# Nanobody substitutions at the surface of an EthD domain-containing protein

A helical tryptophan, next to an arginine and near several leucines, was the most distinctive residue of the site examined on this EthD domain-containing protein from Chloroflexota. The binder was a nanobody (VHH), numbered sequentially rather than by an antibody scheme. All structures and effects on binding came from computational prediction and are at best plausible estimates, not measurements.

Target sequence: MQKLVFVLQLRDDMGREEALRYWREAHGPIACKLPGLKKYVQDHATAALEGDLQFGGVAELWFDSREALESALASPEWRATLADVPNFAVLERSWGALVDEVAVV

Starting nanobody: QVQLQESGGGLVQAGGSLRLSCAGSGRSLSTFLMAWFRQAPGKEREFVSSIRMSSGSTVYRDSVKGRFTIARDNAANAVYLQMNSLKPEDTAVYYCAAISIKSVYNYWGQGTQVTVSS

Co-folded model of the target and the binder:
Amino acid sequence: MQKLVFVLQLRDDMGREEALRYWREAHGPIACKLPGLKKYVQDHATAALEGDLQFGGVAELWFDSREALESALASPEWRATLADVPNFAVLERSWGALVDEVAVV
Amino acid sequence: QVQLQESGGGLVQAGGSLRLSCAGSGRSLSTFLMAWFRQAPGKEREFVSSIRMSSGSTVYRDSVKGRFTIARDNAANAVYLQMNSLKPEDTAVYYCAAISIKSVYNYWGQGTQVTVSS
């Protein structure tokens, strides 16, 4: 399995609950159309362990292979997913990575 | 804006070799994931190979591993696909693409025809 992780910064001009609802209900279905996507999880941040919350949440996306992930990144569905992000988050203040998921337990 | 131009396609007999080039203009390719895709008549466009221009990390479709090699040249603003041991099933239009994870734009070339005769 290959995994893509995004840490999202929510828009400052939306209420936090409104932005998270959009992410779940409107953006989620758009992202679910990605070709080769096997699992999609949204981690909505609820409380900081120290200080104020520094981000809105984390998107986790699983693909069967690096080939499947690379094909998804070239798809019109990927472009549609990214084009929708500004409706709830600030793309330029968000960041992503390809990760190896290591199960330690 | 990035403009991409493929070259190096043509007709070759099975077992032969071709080298495809993809030249970028308008912007440096150094921050992109560069990829080759191919499309045979009546089939969907399929991934062939990719290279992360910043790190040189590569990915290959299983059916081309050991036969195809993708390479970068950041100074020439280009990416190449060396295709060896060509088979008739490699016949397709080959497309170069520049992909950015954070961009709503993916850039594609016009394609170059590769035909492998038996």
């Amino acid at each position: 399995m290959q995994k893509l992780v995004f840490v999202l910064q929510l828009r400052d001009d939306m209420g936090r609950e409104e932005a998270l609802r959009y992410w779940r209900e409107a953006h989620g279905p758009i992202a679910c159309k990605l070709p080769g996507l096997k699992k999609y999880v949204q981690d909505h941040a609820t409380a900081a362990l120290e200080g104020d919350l520094q981000f809105g949440g984390v998107a986790e996306l699983w693909f069967d292979s690096r080939e499947a992930l690379e094909s998804a990144l070239a798809s019109p569905e990927w472009r549609a997913t990214l084009a929708d992000v500004p409706n709830f988050a600030v793309l330029e203040r968000s960041w992503g990575a390809l990760v190896d998921e290591v199960a330690v337990v | 804006q990035v403009q991409l131009q493929e070259s190096g396609g043509g007709l070759v007999q099975a077992g032969g070799s071709l080298r495809l080039s993809c030249a970028g203009s308008g912007r440096s390719l150094s921050t992109f994931l560069m990829a080759w895709f191919r499309q045979a008549p009546g089939k969907e466009r399929e991934f062939v190979s990719s290279i992360r221009m910043s790190s040189g990390s590569t990915v290959y479709r299983d059916s081309v591993k050991g036969r195809f090699t993708i390479a970068r040249d950041n100074a020439a603003n280009a990416v190449y696909l060396q295709m060896n041991s060509l088979k008739p099933e490699d016949t397709a239009v080959y497309y170069c693409a520049a992909i950015s994870i954070k961009s709503v734009y993916n850039y594609w070339g016009q394609g170059t025809q590769v035909t492998v005769s038996s």

In the starting model, the nanobody's framework and CDR2 lay against the target helix bearing R66, E67, E70 and S71, while CDR3 reached target L73, A74, W78, R79, L82 and A83. Each candidate was compared with the parent sequence, meaning the best design up to that point. All substitutions were in the nanobody.

## K102Y and V104W

Together, K102Y and V104W gave a much lower predicted affinity. In the parent's CDR3, K102 hydrogen-bonded to the backbone of target S94, and V104 packed against target L82 and A83. The candidate could not be placed reliably on the target, so neither aromatic residue could be assessed separately.

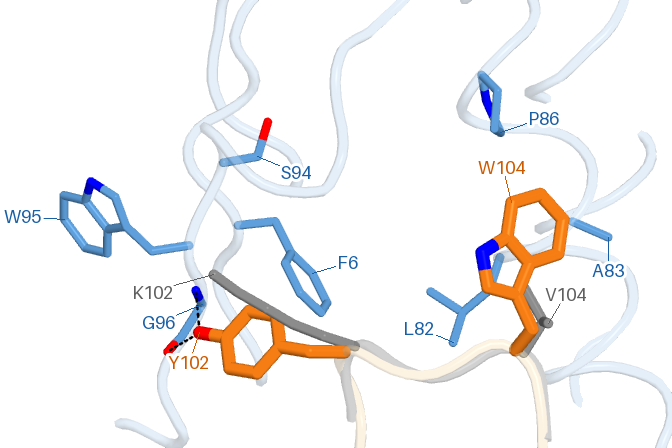
K102Y and V104W near target F6, L82, A83 and S94, with old side chains in gray, new ones in orange and target residues in blue. These views use one predicted model apiece and draw its polar contacts as dashes; a bond that most other predictions lack is treated as absent in the text.

## Y105E and N106I

The CDR3 pair Y105E and N106I was predicted to be strongly beneficial. Position 105 only grazed target R79 as either residue. N106 had packed against R79, whereas I106 also reached target A74; nanobody L33 lost its contact with target E70. Isoleucine plausibly suited the alanine methyl and the aliphatic stem of the arginine, although the two substitutions were not separated. Both entered the parent sequence.

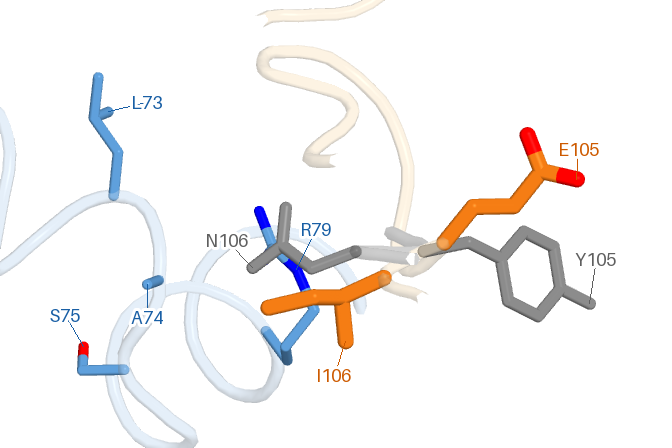
Y105E and N106I beside target L73, A74, S75 and R79.

## S103I

Predicted affinity was much lower with S103I. The CDR3 serine had brushed target R79 and L82, and isoleucine made no consistent contact. Nanobody I101 gained packing on target W78 and V104 on R79, but L33 and I99 lost target L73, and V104 lost A83. The branched side chain may have rearranged the loop without adding a contact of its own.

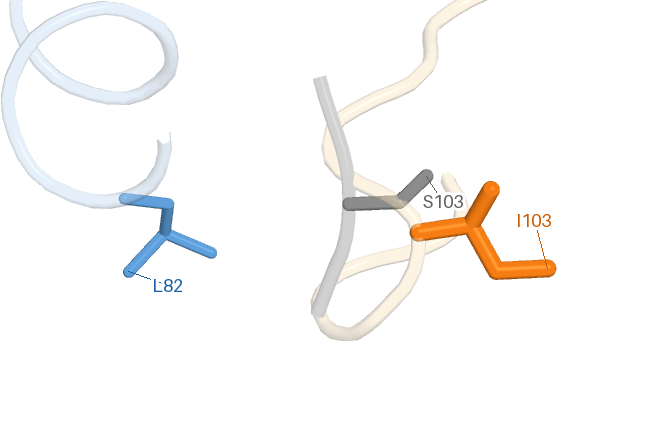
S103I near target L82.

## S103Y and I106V

Combining S103Y with I106V was predicted to be deleterious. Y103 found no lasting partner, and the shorter V106 kept target R79 but no longer reached A74. New packing of nanobody I101 on target W78 and V104 on R79 evidently did not compensate. Either substitution could have been responsible.

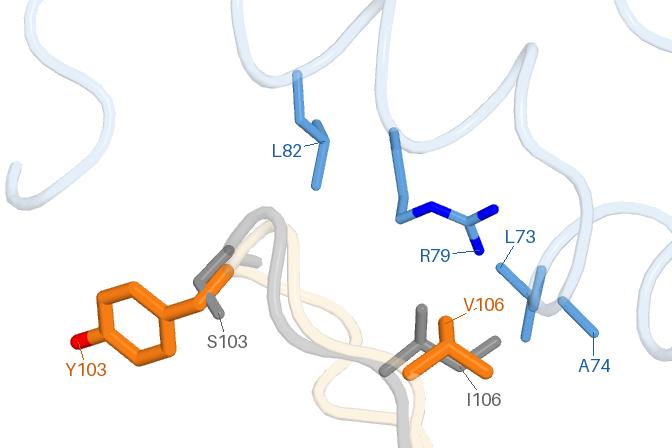
S103Y and I106V with target L73, A74, R79 and L82.

## I101W and K102L

I101W with K102L lowered predicted affinity. In CDR3, W101 kept the isoleucine's packing on target L73 and its main-chain hydrogen bond to W78, and added packing on L69, W78 and L98. L102 exchanged the lysine's bond to target S94 for contact with F6 and L91. However, nanobody L33 lost target L73, I99 lost A74, and R52 lost its salt bridge with E70. The extra hydrophobic contact apparently came at the expense of the fit along the helix.

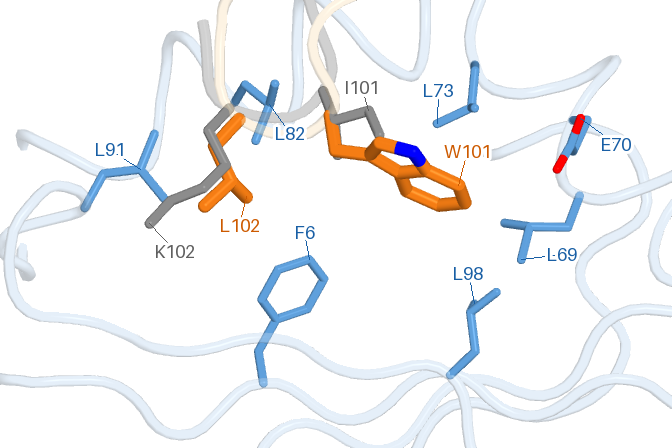
I101W and K102L among target F6, L69, L73, L91 and L98.

## I101W

On its own, I101W was also predicted to be deleterious. Here the tryptophan merely skimmed target W78 and L82, lacking the isoleucine's L73 packing and main-chain hydrogen bond. Nanobody L33 moved from target L73 to E70, and I99 again lost A74. Both candidates suggested that an indole was too bulky to let its neighbours stay seated.

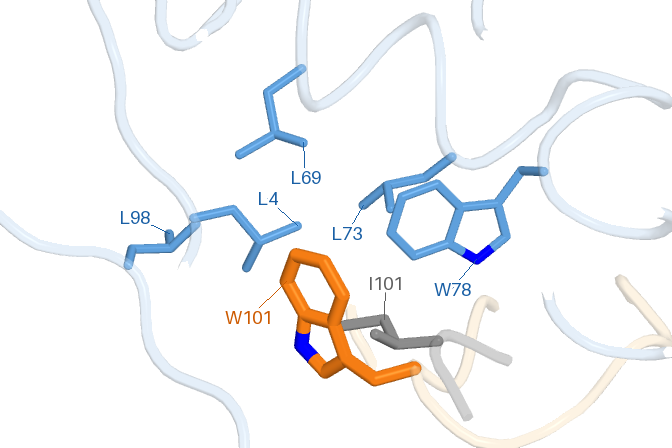
I101W among target L4, L69, L73, W78 and L98.

## V59D

A large fall in predicted affinity followed V59D. This CDR2 valine had packed against target R66 and E70, and with aspartate no dependable binding mode emerged. Although a carboxylate could in principle pair with R66, it would also replace a nonpolar surface and sit near target E67 and E70, where repulsion was a likely cost.

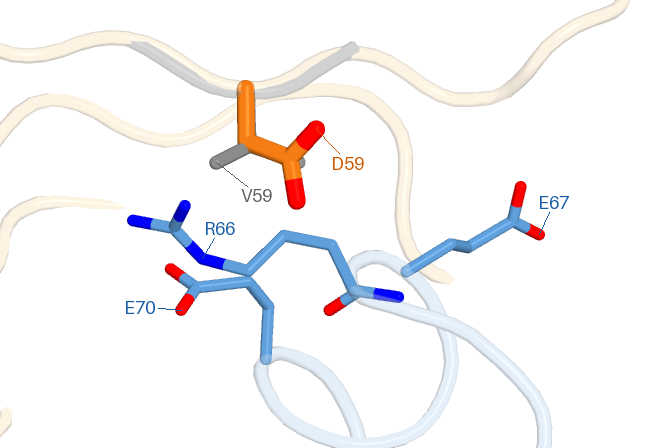
V59D laid onto the parent's pose, beside target R66, E67 and E70.

## R52W

R52W was predicted to be deleterious. The CDR2 arginine had formed a salt bridge with target E70, despite lying near the like charge of R66. Tryptophan hydrogen-bonded to E70 and packed on target L98. Nanobody S57 gained a hydrogen bond to target R66 and V59 gained packing on E67, but D62 lost its main-chain bond to E67 and L33 shifted from L73 to E70. A neutral hydrogen bond was probably an incomplete replacement for the ion pair.

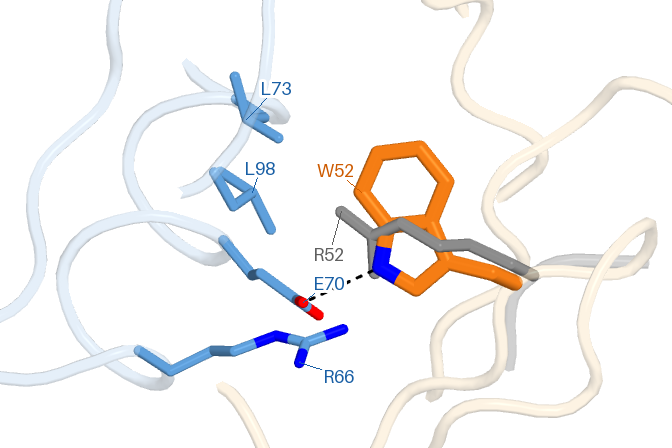
R52W with target R66, E70, L73 and L98.

## S100N

With S100N, predicted affinity was much lower. S100 in CDR3 had made a main-chain hydrogen bond to target R79, whereas asparagine had only marginal contact with R79 and L82. Because that bond did not require a side chain, the larger residue may have acted by disturbing the loop's shape.

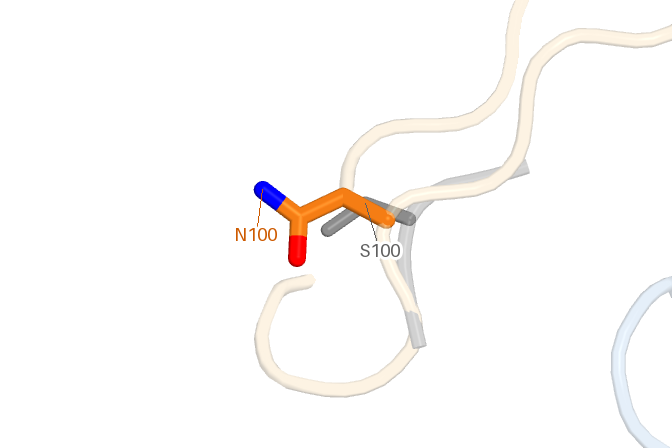
S100N, with no target residue close enough to be drawn.

## R52S and S100D

R52S combined with S100D was predicted to be strongly deleterious. No convincing complex was obtained. The candidate replaced both the arginine that paired with target E70 and the serine whose main chain bonded to target R79, so the loss could not be assigned to either.

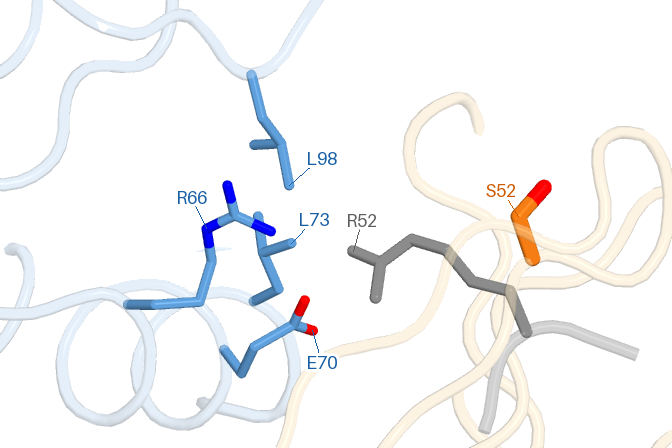
R52S near target R66, E70, L73 and L98.

## K102N and S103A

The adjacent substitutions K102N and S103A sharply lowered predicted affinity. N102 made a main-chain hydrogen bond to target W78 in place of the lysine's bond to S94. A103 packed on W78, whereas serine had lightly touched R79 and L82. This suggested a repositioned CDR3 tip, but the contacts alone did not explain so large a loss.

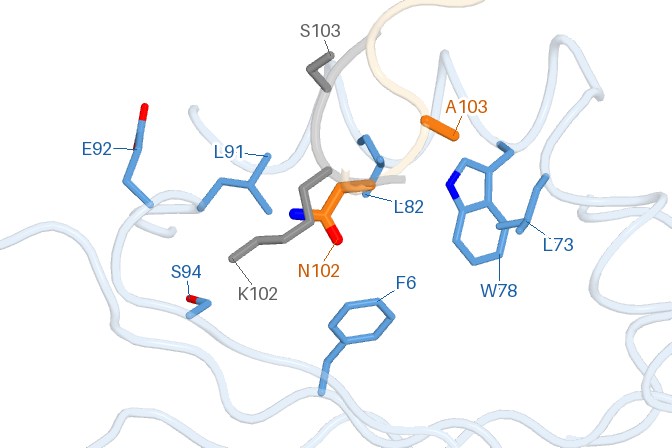
K102N and S103A near target W78, L82, L91 and S94.

## S57A and I99T

Predicted affinity was far lower for S57A with I99T. In CDR2, alanine lost the serine's faint contact with target R66. In CDR3, I99 had packed on target L73 and A74, while threonine only grazed L73 and R79; nanobody I101 gained packing on target L4, F6 and W78. A smaller, more polar residue on the hydrophobic patch was the likelier cause, though it was not tested alone.

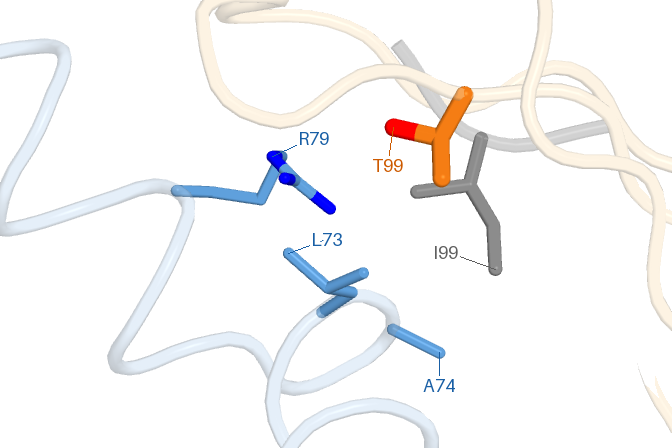
I99T beside target L73, A74 and R79.

## S100G

S100G gave a higher predicted affinity. In this model, glycine lay loosely against target W78 and L82, without the serine's main-chain bond to R79. The contacts therefore did not account for the gain; removing the side chain may have eased crowding or allowed a more suitable backbone conformation. G100 was carried into the parent sequence.

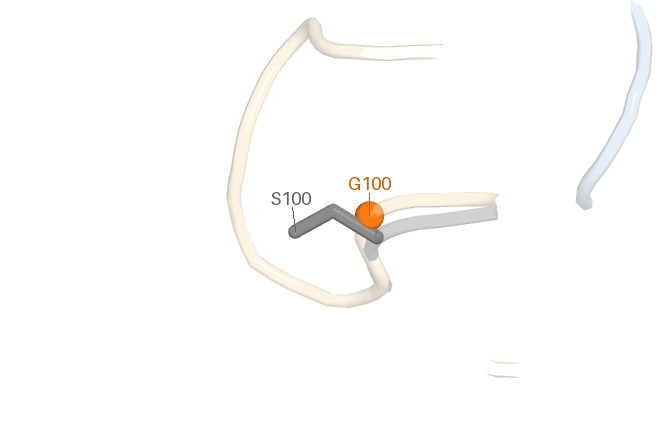
S100G, with no target residue within drawing range.

## I106F

I106F was predicted to be strongly deleterious. Phenylalanine packed against target A74 and R79, as isoleucine had, but the nanobody shifted on the target. Framework F37 lost target S71, I99 lost L73, and R52 moved away from R66. The ring appeared too large for this spot, keeping its local contacts while displacing others.

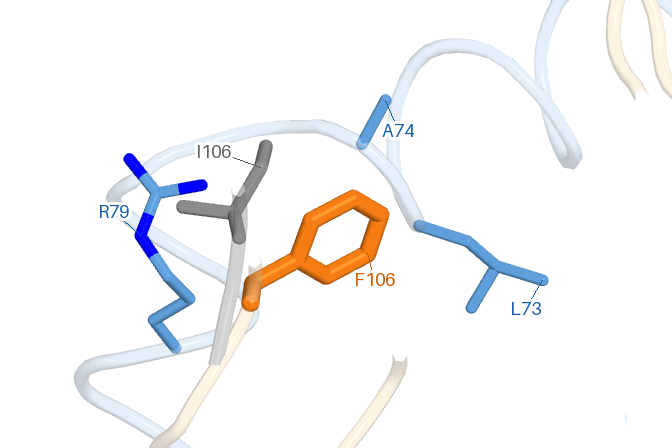
I106F against target L73, A74 and R79.

## R52I

Predicted affinity dropped steeply with R52I. Isoleucine had no persistent target contact, so the salt bridge to E70 disappeared along with the proximity to R66. In CDR3, I101 lost its main-chain bond to target W78, and K102 lost a bond to the backbone of target L91. As with R52W, pairing with E70 seemed to matter more than relieving repulsion from R66.

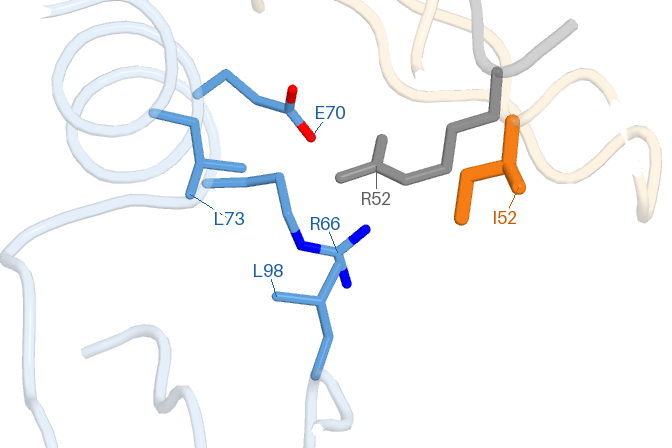
R52I near target R66, E70, L73 and L98.

## S57T

S57T was predicted to be neutral. Threonine, like serine, made only glancing contact with target R66, consistent with a peripheral position that had room for an added methyl group. The parent sequence kept serine.

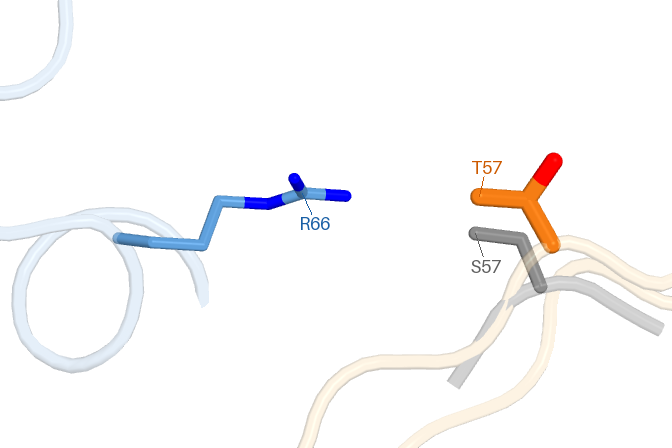
S57T beside target R66.

## K102Y

Predicted affinity was higher with K102Y alone. The lysine had packed on target L91 and hydrogen-bonded to the backbones of L91 and S94. Tyrosine instead packed on target F6 and bonded to the backbone of G96, plausibly because it combined an aromatic face with a polar tip that could reach the strand. Y102 joined the parent sequence. This result cast suspicion on V104W in the first candidate, although that candidate had a different parent.

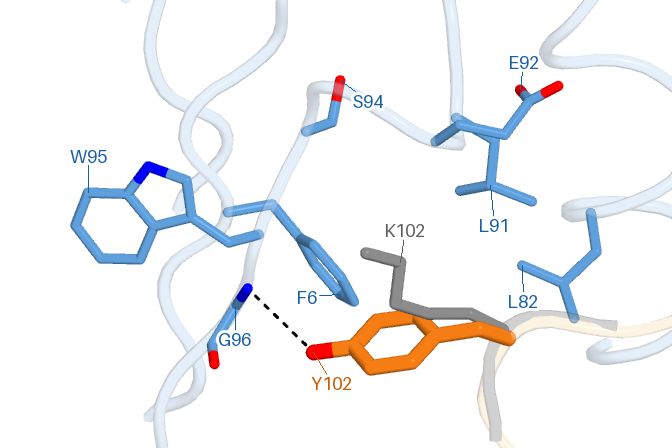
K102Y near target F6, L91, S94 and G96.

## G100V and Y102R

G100V together with Y102R was predicted to be highly deleterious. In the current parent's model, G100 made a main-chain hydrogen bond to target R79, while valine had no stable contact. R102 gave up target F6 and G96 for lysine-like bonds to the backbones of L91 and S94, and nanobody I99 lost target L73. Crowding at position 100 and loss of aromatic packing could both have contributed.

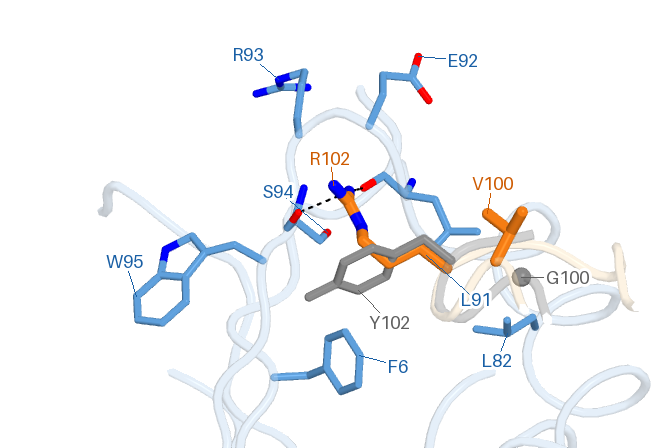
G100V and Y102R near target F6, L82, L91 and S94.

## Final design and preferences of the target

The best design carried S100G, K102Y, Y105E and N106I, all in CDR3. Its predicted affinity was much higher than that of the starting nanobody, and its interface was modelled with confidence.

Final nanobody: QVQLQESGGGLVQAGGSLRLSCAGSGRSLSTFLMAWFRQAPGKEREFVSSIRMSSGSTVYRDSVKGRFTIARDNAANAVYLQMNSLKPEDTAVYYCAAIGIYSVEIYWGQGTQVTVSS

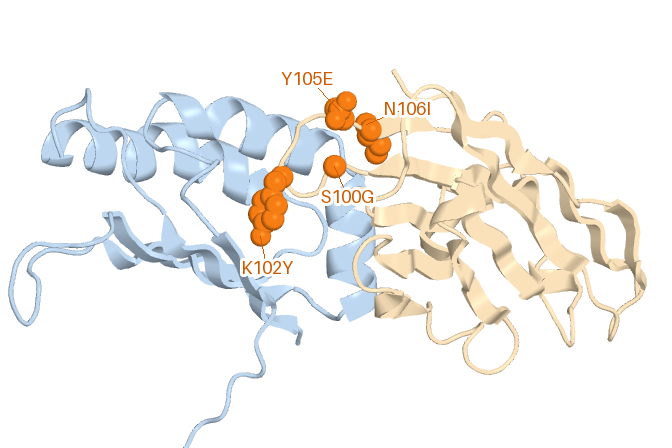
The final complex, with the target in pale blue, the nanobody in pale orange and side chains that differ from the start as orange spheres.

At the charged end of the site, the predictions favored nanobody R52 paired with target E70 and a nonpolar V59 against R66 and E70. Nanobody S50 also hydrogen-bonded to target E70, R61 paired with E67, and L33, F37 and F47 packed along the helix, although these positions were never varied.

Over target L73, A74, R79, L82 and A83, the predictions favored medium-sized aliphatic side chains: isoleucine at nanobody positions 99, 101 and 106, and valine at 104. Glycine was preferred at 100, serine remained the best residue tried at 103, and tyrosine at 102 linked the loop to target F6 and G96. Nanobody E105 had no evident role in the contacts.

The changes to avoid, by these predictions, were removing the charge at 52, introducing an acid at 59, enlarging 100 or 103, and placing aromatic rings at 101, 106 or possibly 104. New local contacts generally did not help when the packing on target L73 and A74 was given up to make them.